Researcher: The target is large ribosomal subunit protein uL10 from Flavobacterium psychrophilum.

Target sequence: MTREEKSIAIGDLTEKLAGTNILYVADISGLNAETTSNLRRACFKAGIKLEVVKNTLLVKAMEASDKDFGDLPLTLKGNTSIFFADVANGPAKIIKDFRKKSDKPLLKGAFINDEIYIGDNLLDSLVNLKSRDEVIGEIIGLLQSPAKRVIAALLNNAESKGEVAE

Starting antibody Fv, numbered sequentially along each chain: VH: EVQLVESGGGLVQPGGSLRLSCAASGFTFSNALMNWVRQAPGKGLEWVGQIKSKAASYTTHYAESVKGRFTISRDDSKNSLYLQMNSLKTEDTAVYYCARFAKFKPRSEYWGQGTTVTVSS VL: DIVMTQTPLSLSVTPGQPASISCKSSQSLVDEYGRNLLNWVLQKPGQSPQRLIYEVSNRFSGVPDRFSGSGSGTDFTLKISRVEAEDVGVYYCMQYLTLLTFGQGTKLEIK

Predicted complex (target, then binder):
């Protein structure tokens, strides 16, 4: 890779980092061609962009970014792929599904709405993570159900106080 | 605008204890590795210790000169960094600075104004 | 522990003249990503330390372009092309490859 090609790649990564609120980094090396193709297809269907990156270029892009990735770059050893997502638990669900039959993808960490997550041991926690939009959608769904009067009364009380915790 | 404001300095006798605080604002404190740095009168800057972010399990490291006597802690809900200093010695007399240094975001370097600790009989 | 050694420890300069400060580390400051983890910090009289240069050669916002840094590995230099009265203070190099270590400081005075 030439010096000019590296500079362009860093610039492209920096723009992608600036435009994302949700990214995961993982190791997908060692998957056979069929599994890798299935992984890329699953990501495409979920609206997730999956890119293999050189750690040196990604570290430089994170360094140049206005976003604070904390200690996430410490995880960038060995082979690294980035999942760029719009849904907080999207990449986690895909990773967990593929881990049923393989040791990979191996989660290194995630950056989700300015919060840093490090370690593959957080995979289950990240699968269960819901966005604010997902929580709102579930509340709206409950309001359309037979239990909606009870739920609506609870929500109206919380909103009228203006103090919904956390 | 980033601010780091130290407090809690004062006069204390040798063998005494003192707790310093640092109030942080203008950056995501919970993502930050935080440091204490001190400067004895007429001397250079000396690193005291650090505490890592929540994601890195709040791991601490200390300079050998303070190990076992000083404890760094933080409260991310209050954006606050603390230094508990026990068994103080006259050699601990210094201005103590709260500082942010980020290995992977080097433009995120910030220094507080400092708080003075005097250990004297 | 990485030892940082600055030379000279004191420097007296006529206004408008250049100044140069050397910083040497006991081991390479290059990380696994090819970055040299060396910063310069200035402490003006009666003030707290302030950021000057990061990663050898990158000026922080608001730092005049008369300040420049160079070097790699174990040998680093801070240069001031034309010293001004506001540049007086103590200059420290700092490594952050393994924990933090400061040089002894270089006191810059105006003649």
């Amino acid at each position: 890779m030439t010096r000019e090609e590296k500079s362009i790649a860093i610039g492209d990564l920096t723009e992608k980092l600036a435009g994302t609120n949700i990214l995961y980094v993982a190791d997908i090396s060692g998957l056979n061609a069929e599994t890798t193709s299935n992984l890329r297809r699953a990501c495409f269907k979920a609206g997730i962009k999956l890119e293999v990156v050189k750690n040196t270029l990604l570290v430089k892009a994170m360094e140049a970014s206005d976003k604070d990735f904390g200690d996430l770059p410490l995880t960038l050893k060995g082979n690294t792929s980035i999942f760029f997502a719009d849904v907080a638990n999207g990449p986690a669900k895909i990773i967990k599904d593929f881990r049923k039959k393989s040791d990979k993808p191996l989660l290194k960490g995630a950056f989700i709405n300015d919060e840093i997550y490090i370690g593959d041991n957080l995979l289950d926690s990240l699968v269960n993570l819901k966005s604010r939009d997902e929580v709102i959608g579930e509340i709206i769904g409950l309001l359309q159900s037979p239990a909606k009067r009870v739920i609506a009364a609870l929500l109206n009380n919380a909103e009228s106080k203006g103090e919904v915790a956390e | 605008e980033v601010q780091l404001v130290e407090s809690g300095g004062g006069l204390v006798q040798p063998g005494g204890s003192l707790r310093l605080s640092c109030a942080a604002s203008g950056f995501t404190f919970s993502n930050a590795l935080m440091n204490w740095v001190r400067q004895a009168p007429g001397k250079g800057l000396e690193w005291v210790g650090q505490i890592k972010s929540k994601a890195a399990s709040y791991t601490t490291h200390y300079a050998e000169s303070v190990k076992g006597r000083f404890t760094i802690s933080r409260d991310d809900s209050k954006n606050s960094l603390y230094l508990q200093m026990n068994s103080l010695k006259t050699e601990d007399t210094a201005v103590y600075y709260c500082a942010r240094f980020a290995k992977f975001k080097p433009r995120s370097e910030y220094w507080g104004q400092g708080t003075t600790v005097t250990v004297s009989s | 522990d990485i030892v940082m050694t600055q030379t000279p420890l004191s420097l007296s300069v006529t206004p408008g003249q250049p100044a140069s400060i050397s910083c040497k580390s006991s081991q390479s400051l290059v990380d696994e990503y090819g970055r040299n983890l060396l910063n310069w910090v200035l402490q003006k009289p009666g003030q707290s330390p302030q950021r000057l240069i990061y990663e050898v050669s990158n000026r922080f916002s608001g730092v005049p372009d008369r300040f420049s840094g160079s070097g790699s590995g174990t040998d680093f230099t801070l240069k001031i092309s034309r010293v001004e009265a506001e540049d007086v203070g103590v200059y420290y190099c700092m490594q952050y490859l393994t924990l933090l270590t400061f040089g002894q400081g270089t006191k810059l005075e105006i003649k």

Modeller: All structures and outcomes here are predictions rather than measurements, so experiments might show different effects on binding.

Researcher: What does VL Y33→F do in CDR-L1?

Modeller: It ranks higher and becomes the current lead. Tyrosine lies against target N55, T56 and V59 and hydrogen-bonds to the L76 backbone. Phenylalanine keeps that packing and trades the bond for packing against L76, suggesting that the ring matters more than the hydroxyl. Elsewhere, VL R35 settles against target E63, while hydrogen bonds from VH S53 to target D71 and VH R107 to target S65 disappear.

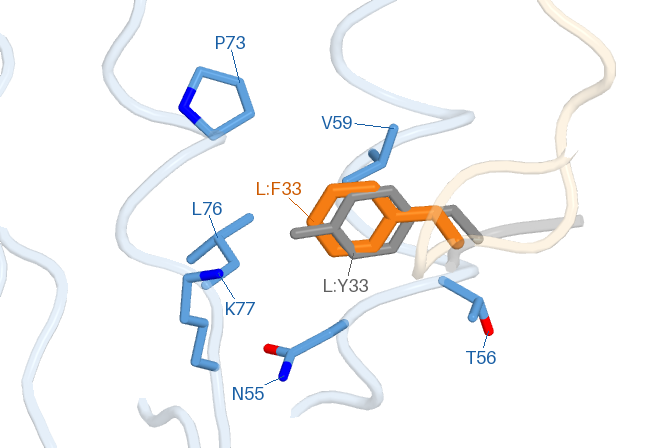
VL Y33→F, with the old side chain gray, the new one orange, and target residues including N55, T56, V59 and L76 blue. Throughout, dashed lines are the polar contacts of just the one model drawn; the discussion ignores those that don't recur across predictions.

Researcher: And VH A55→S in CDR-H2?

Modeller: The variant ranks about level, so alanine stays. Both small side chains rest on target I116 and I118, and the added hydroxyl finds no hydrogen-bond partner.

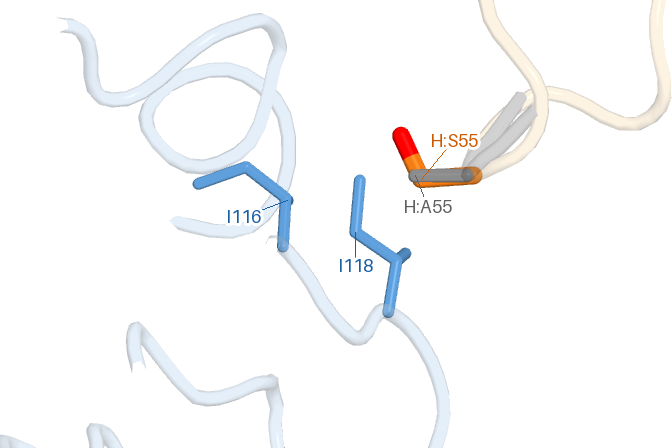
VH A55→S beside target I116 and I118.

Researcher: How does VH N31→L fare in CDR-H1?

Modeller: Its rank is essentially unchanged, and asparagine stays. Hydrogen bonds to the backbone of target D68 and D114 give way to packing against D68 and I116, perhaps an even trade.

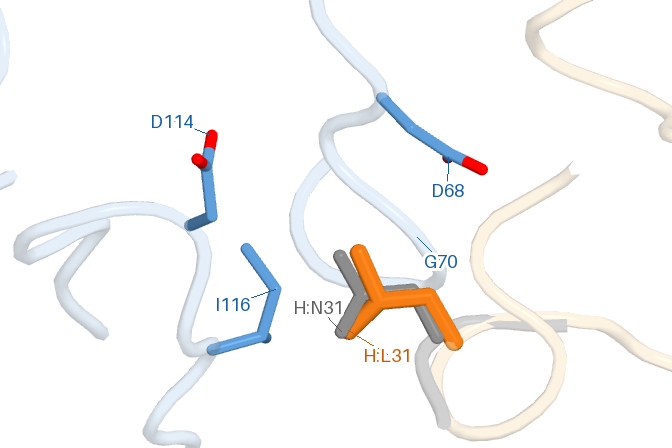
VH N31→L with target D68, D114 and I116.

Researcher: What about VL F33→S?

Modeller: That ranks far lower. Phenylalanine covers target N55, T56, V59 and L76, a surface that small, polar serine probably cannot span. The variant has no reliable predicted placement, so its contacts are unknown.

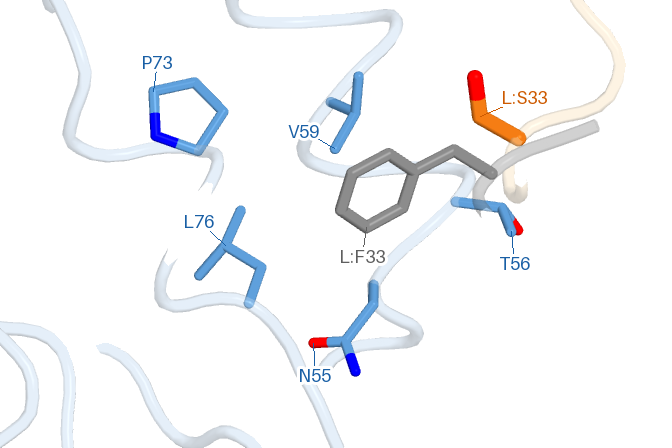
VL F33→S with target N55, T56, V59 and L76.

Researcher: In CDR-H3, what happens with VH F104→N?

Modeller: It comes out far lower than the current lead. The ring sits on a hydrophobic patch of target V59, P73 and L74, which presumably suits a polar amide poorly. With asparagine, the modelled complex is too uncertain to interpret.

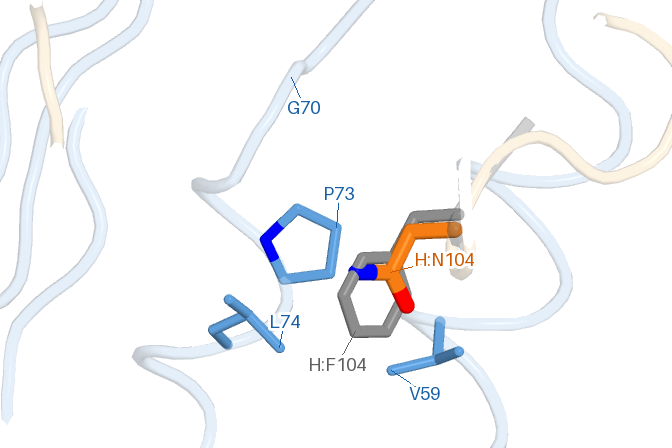
VH F104→N with target V59, P73 and L74.

Researcher: And its neighbour, VH K103→F?

Modeller: This replacement also ranks far lower. Lysine has no consistent target contact, whereas phenylalanine reaches target L74, and VH S53 regains its hydrogen bond to target D71. These gains do not explain the drop.

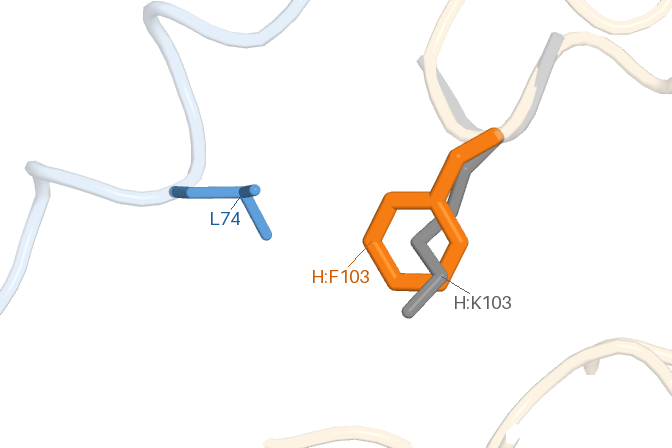
VH K103→F beside target L74.

Researcher: What does VH P106→I do in that loop?

Modeller: It ranks lower. Proline rests against target E63; isoleucine keeps that contact, adds a backbone-to-backbone hydrogen bond there and touches target A64. The contacts don't account for the result, though proline's rigidity may help shape the loop.

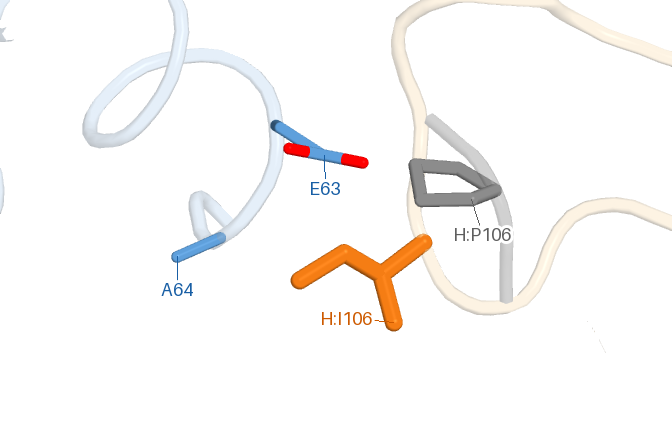
VH P106→I with target E63 and A64.

Researcher: How about VL F33→L?

Modeller: Leucine puts the design far lower, with no dependable docking arrangement. Hydrophobicity alone seems insufficient against target N55, T56, V59 and L76, where phenylalanine offers a broad, flat face.

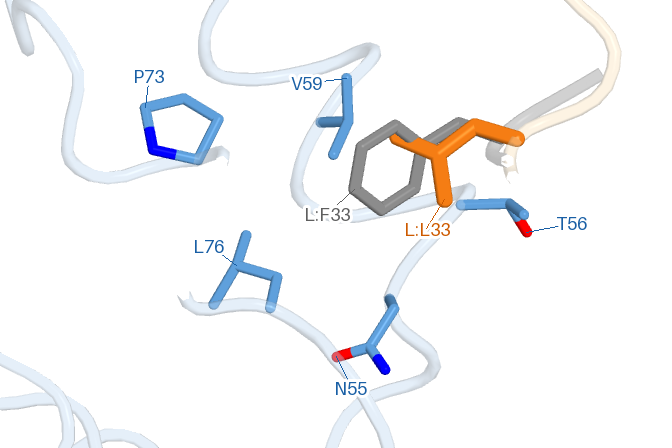
VL F33→L with target N55, T56, V59 and L76.

Researcher: What comes of VL E32→D, also in CDR-L1?

Modeller: It roughly ties with the current lead, which keeps glutamate. Glutamate forms a salt bridge with target K77, while the shorter aspartate only grazes it, so that bridge appears dispensable.

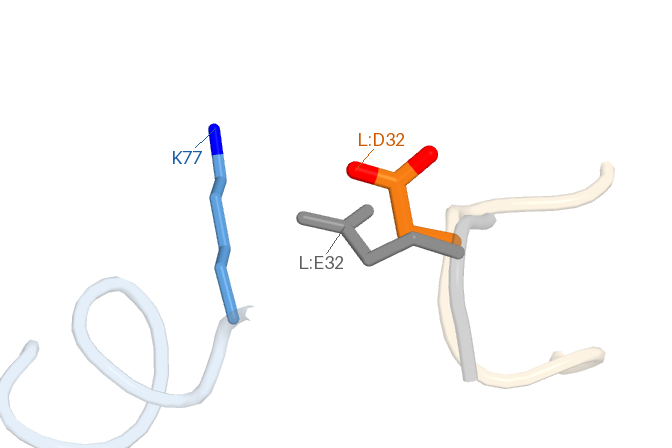
VL E32→D beside target K77.

Researcher: And VL F33→Q?

Modeller: The variant ranks far lower. Of the ring's contacts with target N55, T56, V59 and L76, glutamine retains only V59, and VL R35 loses its own packing on that residue. A flexible, polar chain seems a poor substitute for the ring.

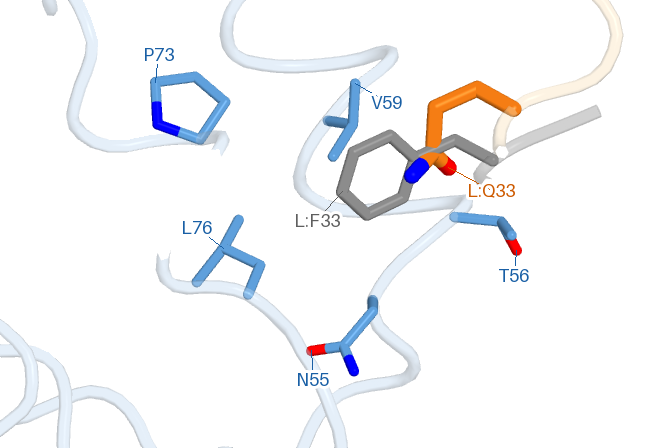
VL F33→Q with target N55, T56, V59 and L76.

Researcher: Where does VH T28→Y in CDR-H1 land?

Modeller: About level, so it is not carried forward. Threonine just brushes target D68 and D114. Tyrosine leans on target D114 and hydrogen-bonds to E115, but with no evident benefit.

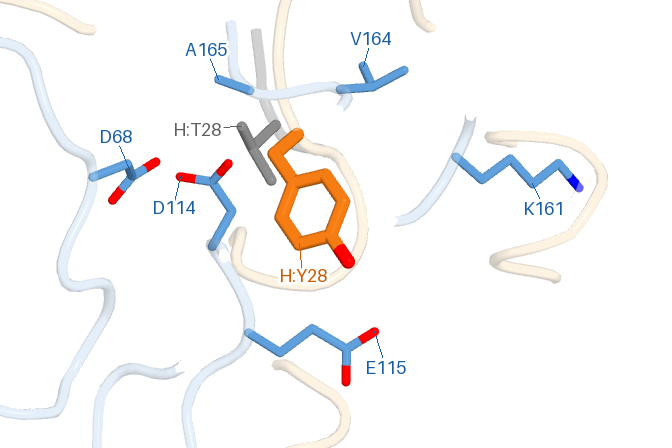
VH T28→Y with target residues including D68, D114 and E115.

Researcher: What about VH S53→T in CDR-H2?

Modeller: The ranking hardly moves, and serine stays. In the current lead it only skims target D71, and threonine makes no lasting contact, so there is probably little to lose.

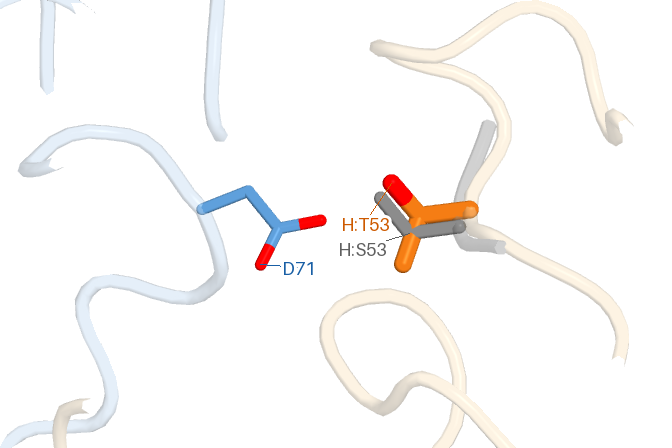
VH S53→T near target D71.

Researcher: And VH S53→I?

Modeller: That one ranks lower. Isoleucine exchanges the glancing contact with target D71 for packing against I116. Since threonine is tolerated, the extra bulk or missing hydroxyl may be responsible.

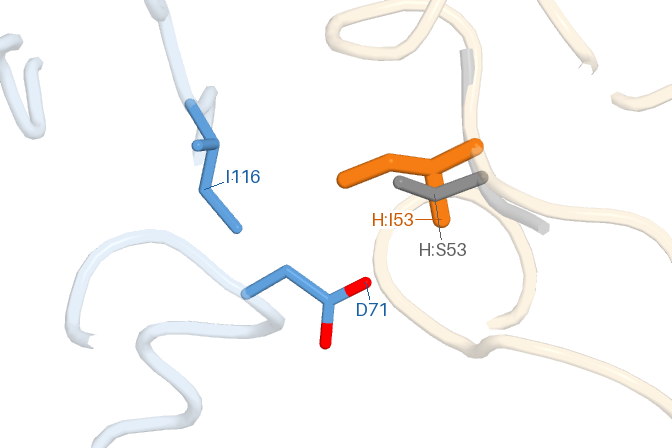
VH S53→I with target D71 and I116.

Researcher: How does VH N31→R compare?

Modeller: It places lower than the current lead. Arginine preserves the hydrogen bonds to the backbone of target D68 and D114 and also presses against D114, but VH A55 loses touch with target I118. Leucine is tolerated here, so arginine's length may disturb the neighbouring fit.

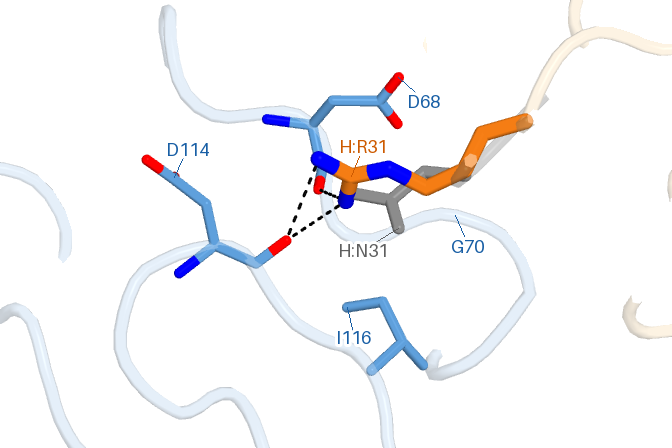
VH N31→R with target D68, D114 and I116.

Researcher: What does VH F104→T give?

Modeller: A far lower rank. Threonine still meets target P73 and L74 and hydrogen-bonds to the G70 backbone, but no longer reaches V59. VH K105 shifts a backbone hydrogen bond from target D66 to K67 and leaves D68, while VH S53 bonds to target D71. As with asparagine, a small polar group apparently cannot replace the ring's hydrophobic coverage.

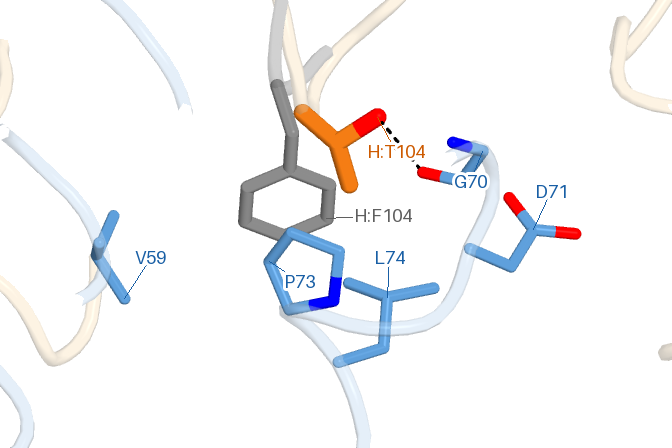
VH F104→T with target V59, G70, P73 and L74.

Researcher: And VH L33→R in CDR-H1?

Modeller: This variant ranks higher and takes over as the current lead. Leucine has no stable target contact, whereas arginine forms a salt bridge with target D71. Its reach and positive charge likely suit that acidic loop.

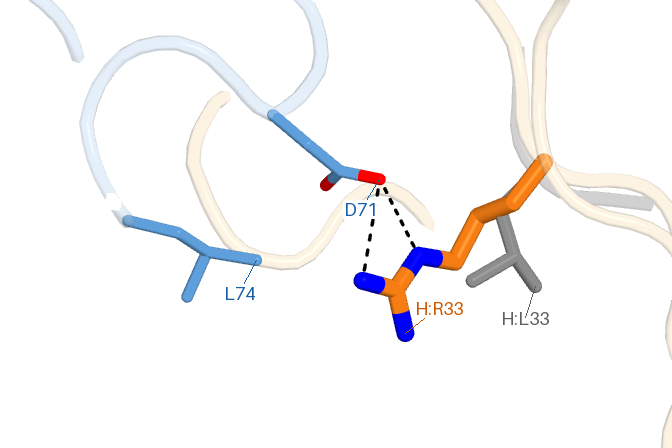
VH L33→R with target D71 and L74.

Researcher: On that background, what does VH A56→L do in CDR-H2?

Modeller: It moves the design higher and is kept. Alanine makes no persistent contact in that background, while leucine lies against target D71 and I118. The larger nonpolar side chain plausibly fills a gap between the target's loop and strand.

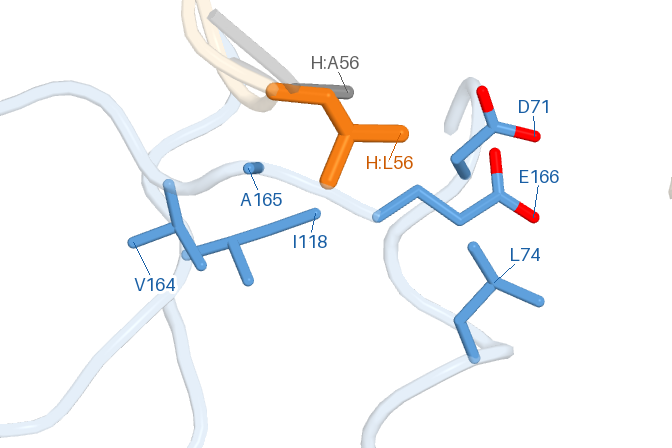
VH A56→L with target residues including D71, L74 and I118.

Researcher: Which design ranks highest overall?

Modeller: The one combining VL Y33→F, VH L33→R and VH A56→L. It ranks far higher than the start, and its interface is predicted with confidence.

Its sequences: VH: EVQLVESGGGLVQPGGSLRLSCAASGFTFSNARMNWVRQAPGKGLEWVGQIKSKALSYTTHYAESVKGRFTISRDDSKNSLYLQMNSLKTEDTAVYYCARFAKFKPRSEYWGQGTTVTVSS VL: DIVMTQTPLSLSVTPGQPASISCKSSQSLVDEFGRNLLNWVLQKPGQSPQRLIYEVSNRFSGVPDRFSGSGSGTDFTLKISRVEAEDVGVYYCMQYLTLLTFGQGTKLEIK

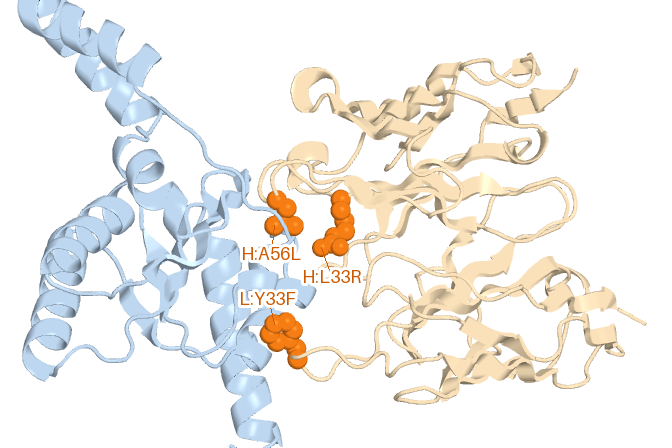
The whole final complex, with the target pale blue, the binder pale orange and side chains that differ from the start as orange spheres.

Researcher: What does this target want from a binder?

Modeller: The predictions favor aromatic rings around target V59: phenylalanine at VL 33, extending over target N55, T56 and L76, and at VH 104, extending over target P73 and L74. They also favor arginine at VH 33 to pair with target D71, and leucine at VH 56 to reach target I118.

Around these, the modelled interface has salt bridges from VH R100 to target D68 and VL R35 to target E63, with VH K105 and R107 bonding to the target's backbone, although no variant tests those residues. VH N31 also bonds to the target's backbone, and alanine or serine suits VH 55.

The predictions argue against smaller, nonaromatic replacements for either ring, and against phenylalanine at VH 103, isoleucine at VH 53 or 106, and arginine at VH 31. Each of that latter group adds a contact yet ranks lower, so touching more of the target is not enough to improve predicted binding.